A nanobody against a DUF4286 domain-containing protein

An isoleucine on one strand of the target, a DUF4286 domain-containing protein from Chitinophagia, meets three side chains of the starting nanobody at once. All structures and binding effects described here are computed predictions, not measurements.

Target sequence: MIIYNVTIKIDNSIHDAWLQWMKEEHMPELMQTGLFAEYKLCRLLEQDDSEGPTYAAQYFCLSLEEYNEYISKHAPLLREKGLQKFGDKFIAFRTVMQVVS

Starting nanobody: QVQLQESGGGLVQAGGSLRLSCTTSGRTSDIYTVSWFRQAPGEEREFVGAIDLSDDSTYYADSVKGRFTISRDNAKNTFYLQMNSLKTEDTAVYYCAAGTVRIPGGRINFKIYWGQGTQVTVSS

This is the structural model for those sequences.
């Protein structure tokens, strides 16, 4: 089991709009690729939220091959949509993890 | 601290080309993305394009896709915006921005640093 983890800091001014977009458009669009079995959207606790909250969007793949297909074939366009819409008001970084227990 | 300096702006005829530079200094190892934005007078700042430093993936706004290209020179800590087939609508102040991430003591610290901007004017 592979977890594609995206950690996202959201400016306070776009928080509600971004959260709605994530739930209603972006995360469903990732799931429609057929490459992920499930997803979680989590708010990070114990962070400095003075400029805005931090979230982790986690997408669960059965294999590294499916993850690599997402990255090569789908991620560029999907990332562009987010940058086009919210570009100067969010910052994200990505990690890939293997479940070991 | 990251500092950014844009250069290469100026006056160019429609259909022409121009290359902007963004030189980064300071704690440049913390940079994970570099982005270009533009702002025309009386308008909101608009996304132009970005490069993700982890894999050199590039992203572009629909209005510039196919005409603008982002590249970098790691030896010079410099990022380029090559602008081709310029239109009068591309007239704006262009800014580069660097996204940084640090995780001191398990807290995630994100910051965006901005350059001063460089004017691009496209005449008909």
């Amino acid at each position: 089991m592979i977890i594609y983890n995206v950690t996202i800091k959201i400016d306070n001014s776009i928080h509600d709009a971004w959260l709605q977009w994530m739930k209603e458009e972006h995360m469903p669009e990732l799931m429609q690729t057929g490459l992920f079995a499930e997803y979680k959207l989590c708010r990070l606790l114990e962070q400095d939220d003075s400029e805005g909250p931090t979230y982790a969007a986690q997408y669960f793949c059965l294999s590294l091959e499916e993850y690599n297909e997402y990255i090569s074939k789908h991620a560029p366009l999907l990332r562009e949509k987010g940058l086009q819409k919210f570009g100067d008001k969010f910052i994200a970084f990505r990690t890939v993890m293997q479940v070991v227990s | 601290q990251v500092q950014l300096q844009e250069s290469g702006g100026g006056l160019v005829q429609a259909g022409g080309s121009l290359r902007l530079s963004c030189t980064t200094s300071g704690r440049t190892s913390d940079i994970y993305t570099v982005s270009w934005f533009r702002q025309a007078p009386g308008e909101e700042r608009e996304f132009v394009g970005a490069i993700d430093l982890s894999d050199d993936s590039t992203y572009y706004a629909d209005s510039v896709k196919g005409r603008f290209t982002i590249s970098r020179d790691n030896a010079k800590n410099t990022f380029y915006l090559q602008m081709n087939s310029l239109k009068t609508e591309d007239t704006a102040v262009y800014y580069c921005a660097a996204g940084t991430v640090r995780i001191p003591g398990g807290r995630i610290n994100f910051k965006i640093y901005w350059g001063q901007g460089t004017q691009v004017t496209v005449s008909s």

Numbering is sequential along each chain and follows no antibody scheme. The isoleucine is target Ile91, which forms a nonpolar patch with Ala92 and Phe93 beneath the binder's CDR1 and CDR3. CDR2 and the framework meet a target helix bearing Arg79, Glu80 and Leu83, and the framework also covers a target loop at Asp88.

1. The change F110L replaces a CDR3 phenylalanine that rests on target Thr7, Lys9, Ile91 and Phe93. Predicted binding is improved relative to the start, and this candidate becomes the working design. Leucine keeps those partners, while binder Tyr32 gains contact with target Phe93 and binder Ile108 with target Thr7. The smaller side chain may let its neighbours settle closer.

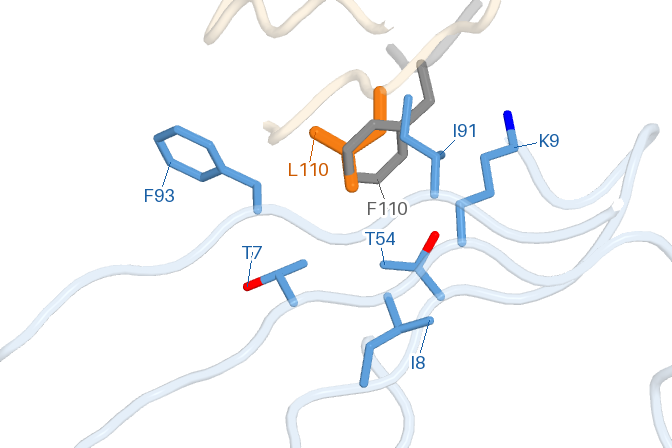
F110L, with the old side chain gray and the new one orange, among blue target residues including Thr7, Lys9, Ile91 and Phe93. Only one of the repeated predictions is pictured each time, with dashes for its possible hydrogen bonds; only those that persist from model to model count as bonds in the text.

2. G99E puts an acid in place of a CDR3 glycine that only grazes target Ile91. There is reason to expect binding to be neither stronger nor weaker, so the working design stands. Glutamate lies against Ile91, where the cost of bringing charge near a nonpolar surface may offset the added contact.

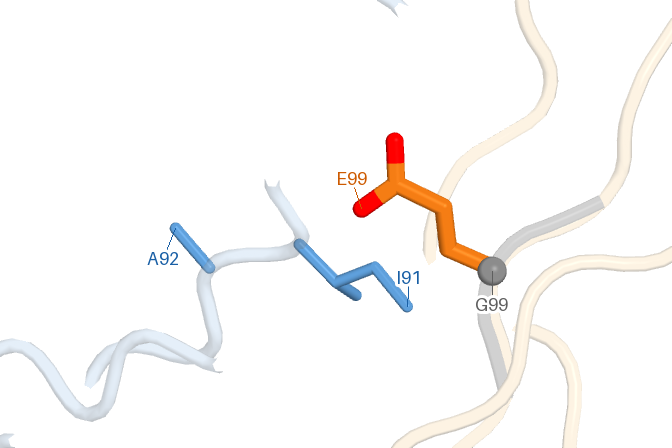
G99E beside target Ile91 and Ala92.

3. Y32H alters the CDR1 tyrosine that covers target Ile91, Ala92 and Phe93 and hydrogen-bonds to the Ala92 backbone. When it enters the working design, predicted binding holds steady, and the change is not kept. Histidine retains only the Phe93 contact, which suggests that tyrosine's hydrogen bond brings little net benefit.

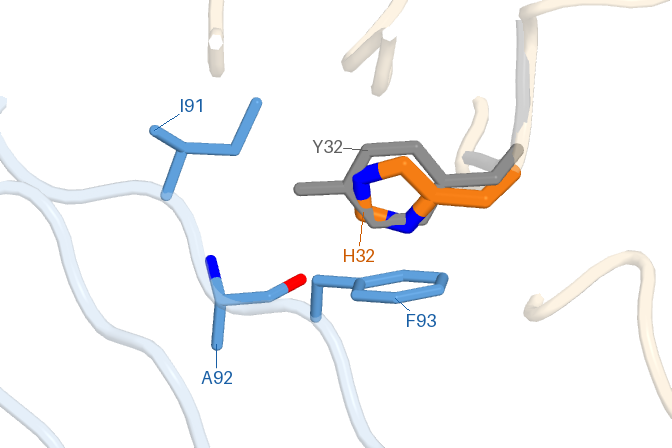
Y32H beside target Ile91, Ala92 and Phe93.

4. R107K exchanges a CDR3 arginine that hydrogen-bonds to the backbone of target Glu46. The computed result is about level with the working design, so arginine stays. Lysine makes the same bond and also leans on Glu46, so either long, positive side chain seems to suit this loop.

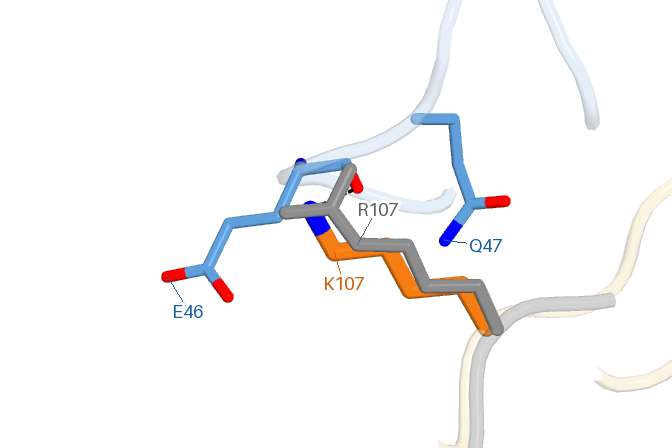
R107K beside target Glu46 and Gln47.

5. D52G removes a CDR2 aspartate that forms a salt bridge with target Arg79 in the starting model but only brushes it in the working design. There is reason to expect weaker binding, and the candidate is dropped. Glycine makes no lasting contact, while binder Asp62 loses a backbone hydrogen bond with target Gln84 and sits near the like charge of target Glu80. A more flexible CDR2 may shift the binder along the helix.

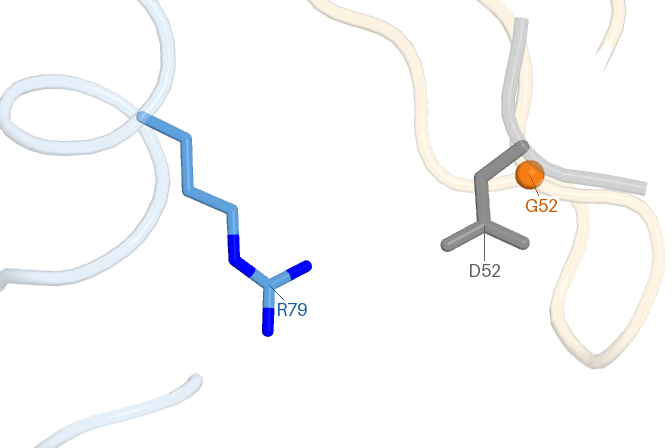
D52G beside target Arg79.

6. Y32N substitutes a small amide for the binder's ring over target Ile91, Ala92 and Phe93. When it is introduced, modelled binding stays about the same, and the working design is retained. Asparagine only skims Ala92 and Phe93, and the hydrogen bonds to target Ala92 and Gln84 disappear. The contacts do not explain why these losses cost so little.

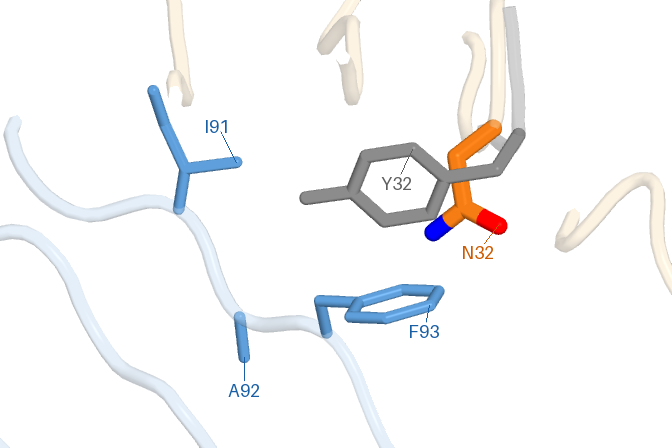
Y32N beside target Ile91, Ala92 and Phe93.

7. Y32T+L110Y changes two binder residues that share target Ile91 and Phe93. Predicted binding is greatly weakened relative to the working design, and neither change is kept. Binder Thr32 touches only Phe93, Tyr110 adds target Thr54 to leucine's contacts, and binder Ile108 leaves target Thr7. New CDR2 salt bridges to target Arg79 and Arg94 do not compensate. The bulky tyrosine may displace the binder, although the two effects cannot be separated.

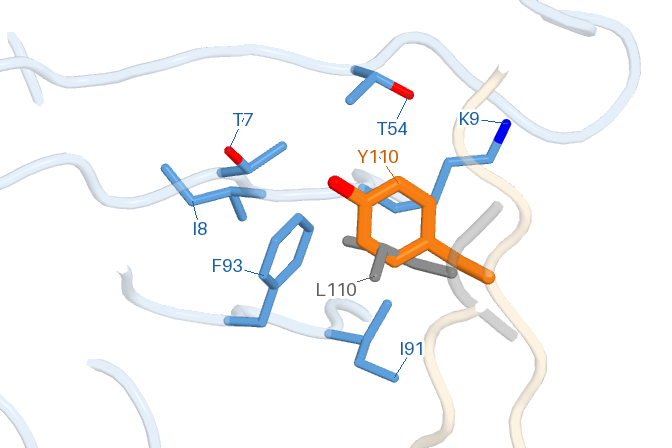
L110Y among target Thr7, Lys9, Thr54, Ile91 and Phe93.

8. Y59D+T100S pairs changes in CDR2 and CDR3. Binder Tyr59 lies along target Pro76, Arg79, Glu80 and Leu83 and hydrogen-bonds to Arg79, while binder Thr100 scarcely reaches target Ile91. There is reason to expect weaker binding than in the working design, which stands. Ser100 remains marginal, and Asp59 trades the ring's broad contact for a salt bridge to Arg79. Backbone hydrogen bonds with target Glu80 and Gln84 also vanish. Loss of the ring is the likelier cause, though it is not isolated here.

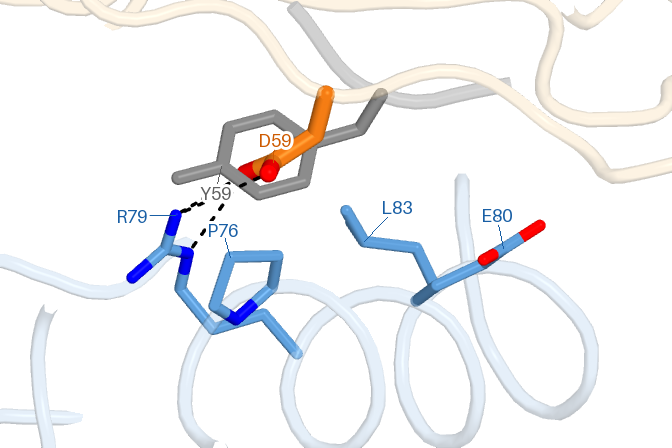
Y59D beside target Pro76, Arg79, Glu80 and Leu83.

9. Y32A+G99M trims the binder's tyrosine on target Ile91, Ala92 and Phe93 and enlarges the glycine at the edge of Ile91. When the pair enters the working design, predicted binding declines, so it is set aside. Met99 presses on Ile91, but Ala32 hardly reaches Phe93, and binder Leu110 loses target Thr7. Either the gap or the added bulk could be responsible.

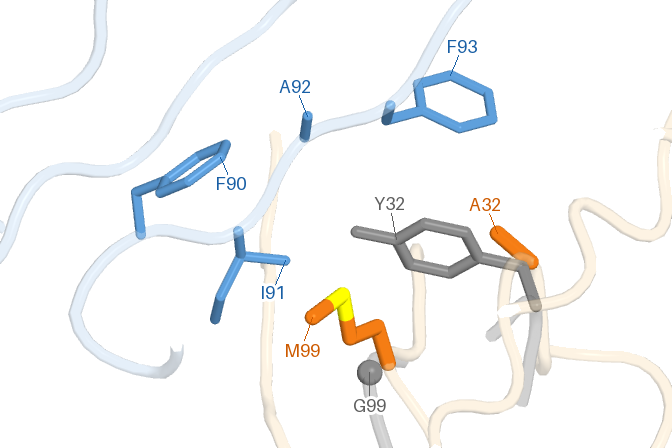
Y32A+G99M beside target Phe90, Ile91, Ala92 and Phe93.

10. L110I swaps in an isomer of the binder's leucine on target Thr7, Lys9, Ile91 and Phe93. Computed binding is weakened relative to the working design, and leucine stays. Isoleucine misses Phe93, and binder Tyr60 loses its backbone hydrogen bond with target Glu80. Branching next to the backbone appears to fit this surface less well.

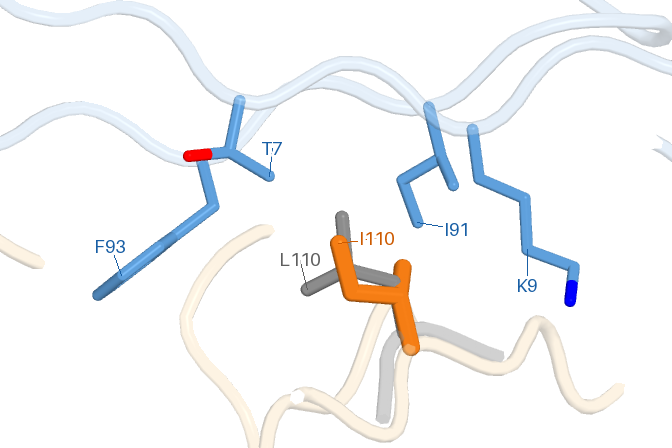
L110I among target Thr7, Lys9, Ile91 and Phe93.

11. Y32F removes the hydroxyl from the binder's tyrosine, which covers the nonpolar patch and bonds to the backbone of target Ala92. There is reason to expect stronger binding, and the candidate becomes the working design. Phenylalanine gives up the bond but still covers target Ile91, Ala92 and Phe93. Unlike histidine or asparagine, it preserves all that packing, and it probably avoids the cost of stripping water from a polar group.

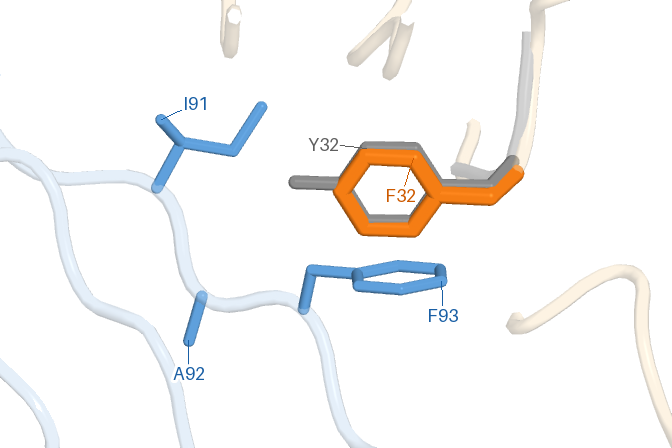
Y32F beside target Ile91, Ala92 and Phe93.

12. G99V adds a branched side chain where the binder's glycine lightly touches target Ile91. When it enters the working design, predicted binding falls sharply, so glycine is retained. Valine contacts Ile91, while binder Phe32 loses its hold on that residue. Since the longer glutamate is tolerated in the earlier background, rigid bulk near the backbone is a likelier problem than size alone.

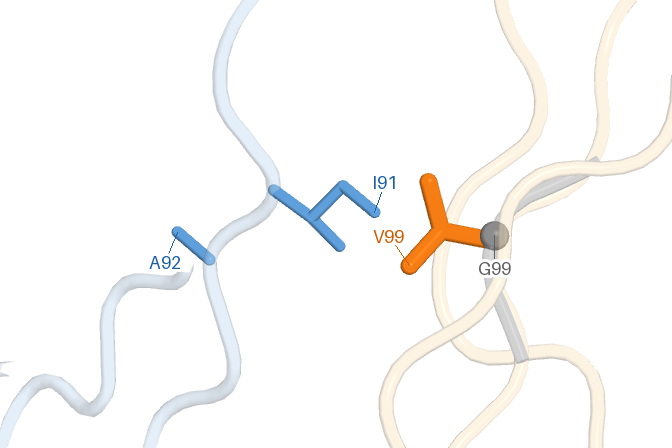
G99V beside target Ile91 and Ala92.

13. Y59E replaces the CDR2 ring lying along target Pro76, Arg79, Glu80 and Leu83. Predicted binding is weakened relative to the working design, and the change is discarded. Glutamate contacts only Arg79, forming a salt bridge. Backbone hydrogen bonds with target Glu80 and Gln84 are lost, and binder Asp62 approaches the like-charged Glu80. A charge pair apparently cannot replace a ring that seats the binder on the helix.

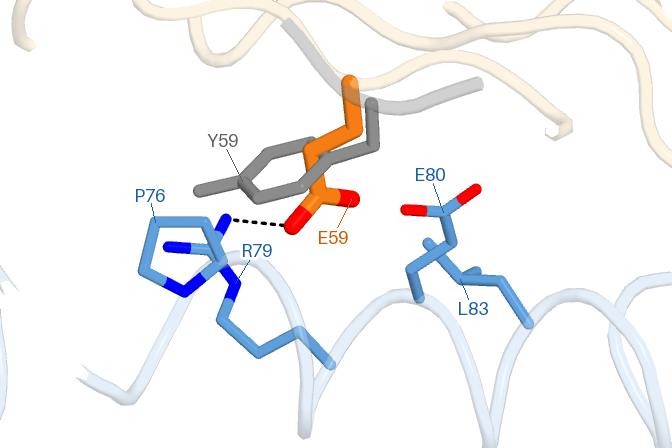
Y59E beside target Pro76, Arg79, Glu80 and Leu83.

14. F32W+Y59E enlarges the binder's ring on the nonpolar patch and again replaces its tyrosine on the helix. There is reason to expect far weaker binding, so the working design stands. Trp32 keeps target Ile91, Ala92 and Phe93, Glu59 again holds only target Arg79, and binder Arg45 loses its salt bridge to target Asp88. The drop exceeds that for Y59E alone, suggesting that tryptophan's bulk adds a penalty in this pairing.

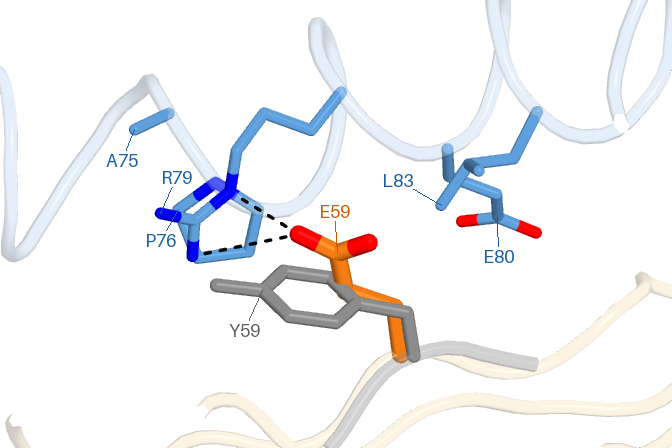
Y59E beside target Ala75, Pro76, Arg79, Glu80 and Leu83.

15. F32R puts a positive charge where the binder's phenylalanine covers target Ile91, Ala92 and Phe93. When it enters the working design, modelled binding declines, and phenylalanine stays. Arginine makes only glancing contact with Phe93, which binder Leu110 no longer touches. A long, charged group may disturb this patch in a way that smaller polar ones do not.

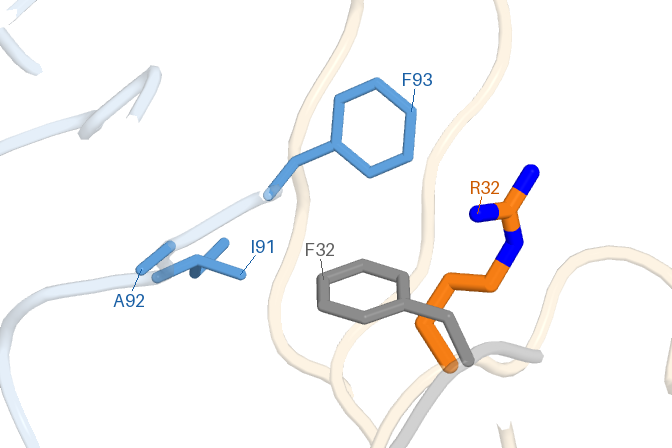
F32R beside target Ile91, Ala92 and Phe93.

16. G99A+I112R alters two CDR3 residues, the glycine that grazes target Ile91 and an isoleucine that rests on it. Predicted binding is improved relative to the working design, and both changes are kept. Ala99 still makes little contact, whereas Arg112 stays against Ile91 and hydrogen-bonds to the backbone of target Asp88 and Phe90. Binder Leu110 gains a backbone hydrogen bond with target Lys9. Arginine's nonpolar stem and hydrogen-donating tip plausibly suit this boundary between strand and loop, but neither change is tested alone.

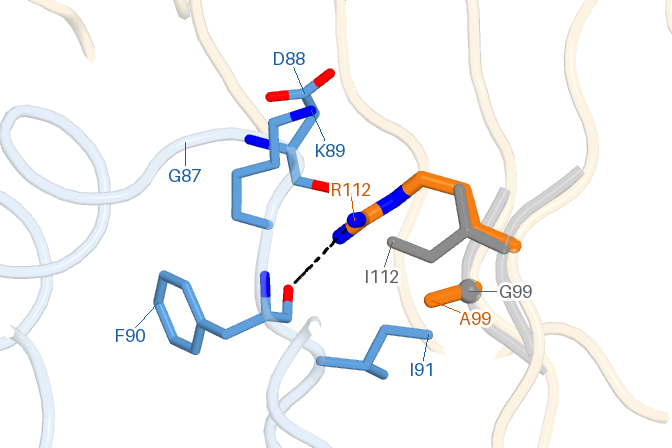
G99A+I112R beside target Gly87, Asp88, Lys89, Phe90 and Ile91.

The best design overall carries Y32F+G99A+F110L+I112R. It is predicted to bind far better than the start, with a confidently modelled interface.

Final nanobody: QVQLQESGGGLVQAGGSLRLSCTTSGRTSDIFTVSWFRQAPGEEREFVGAIDLSDDSTYYADSVKGRFTISRDNAKNTFYLQMNSLKTEDTAVYYCAAATVRIPGGRINLKRYWGQGTQVTVSS

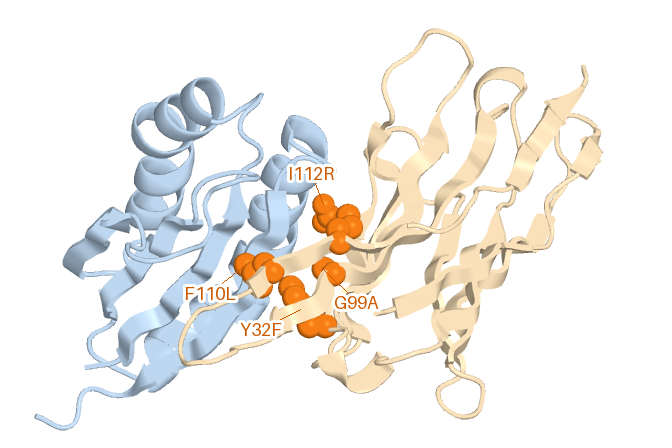
The whole final complex, with the target pale blue, the binder pale orange and side chains that differ from the start as orange spheres.

The predictions favor closely fitted nonpolar cover for target Ile91 and Phe93, supplied by phenylalanine at binder position 32 and leucine at 110. Beside these, they favor alanine at 99 together with arginine at 112, which reaches the target backbone. On the target helix they prefer the binder's Tyr59 to an acid, and its Asp52 to glycine. Salt bridges from binder Arg45 to target Asp88 and from binder Lys65 to target Glu80 are present in the final model, though neither is tested directly.

The predictions disfavor arginine at binder position 32, valine at 99, and isoleucine or a return to an aromatic ring at 110. On this surface, a new contact or salt bridge seems a poor trade when it displaces packing already in place.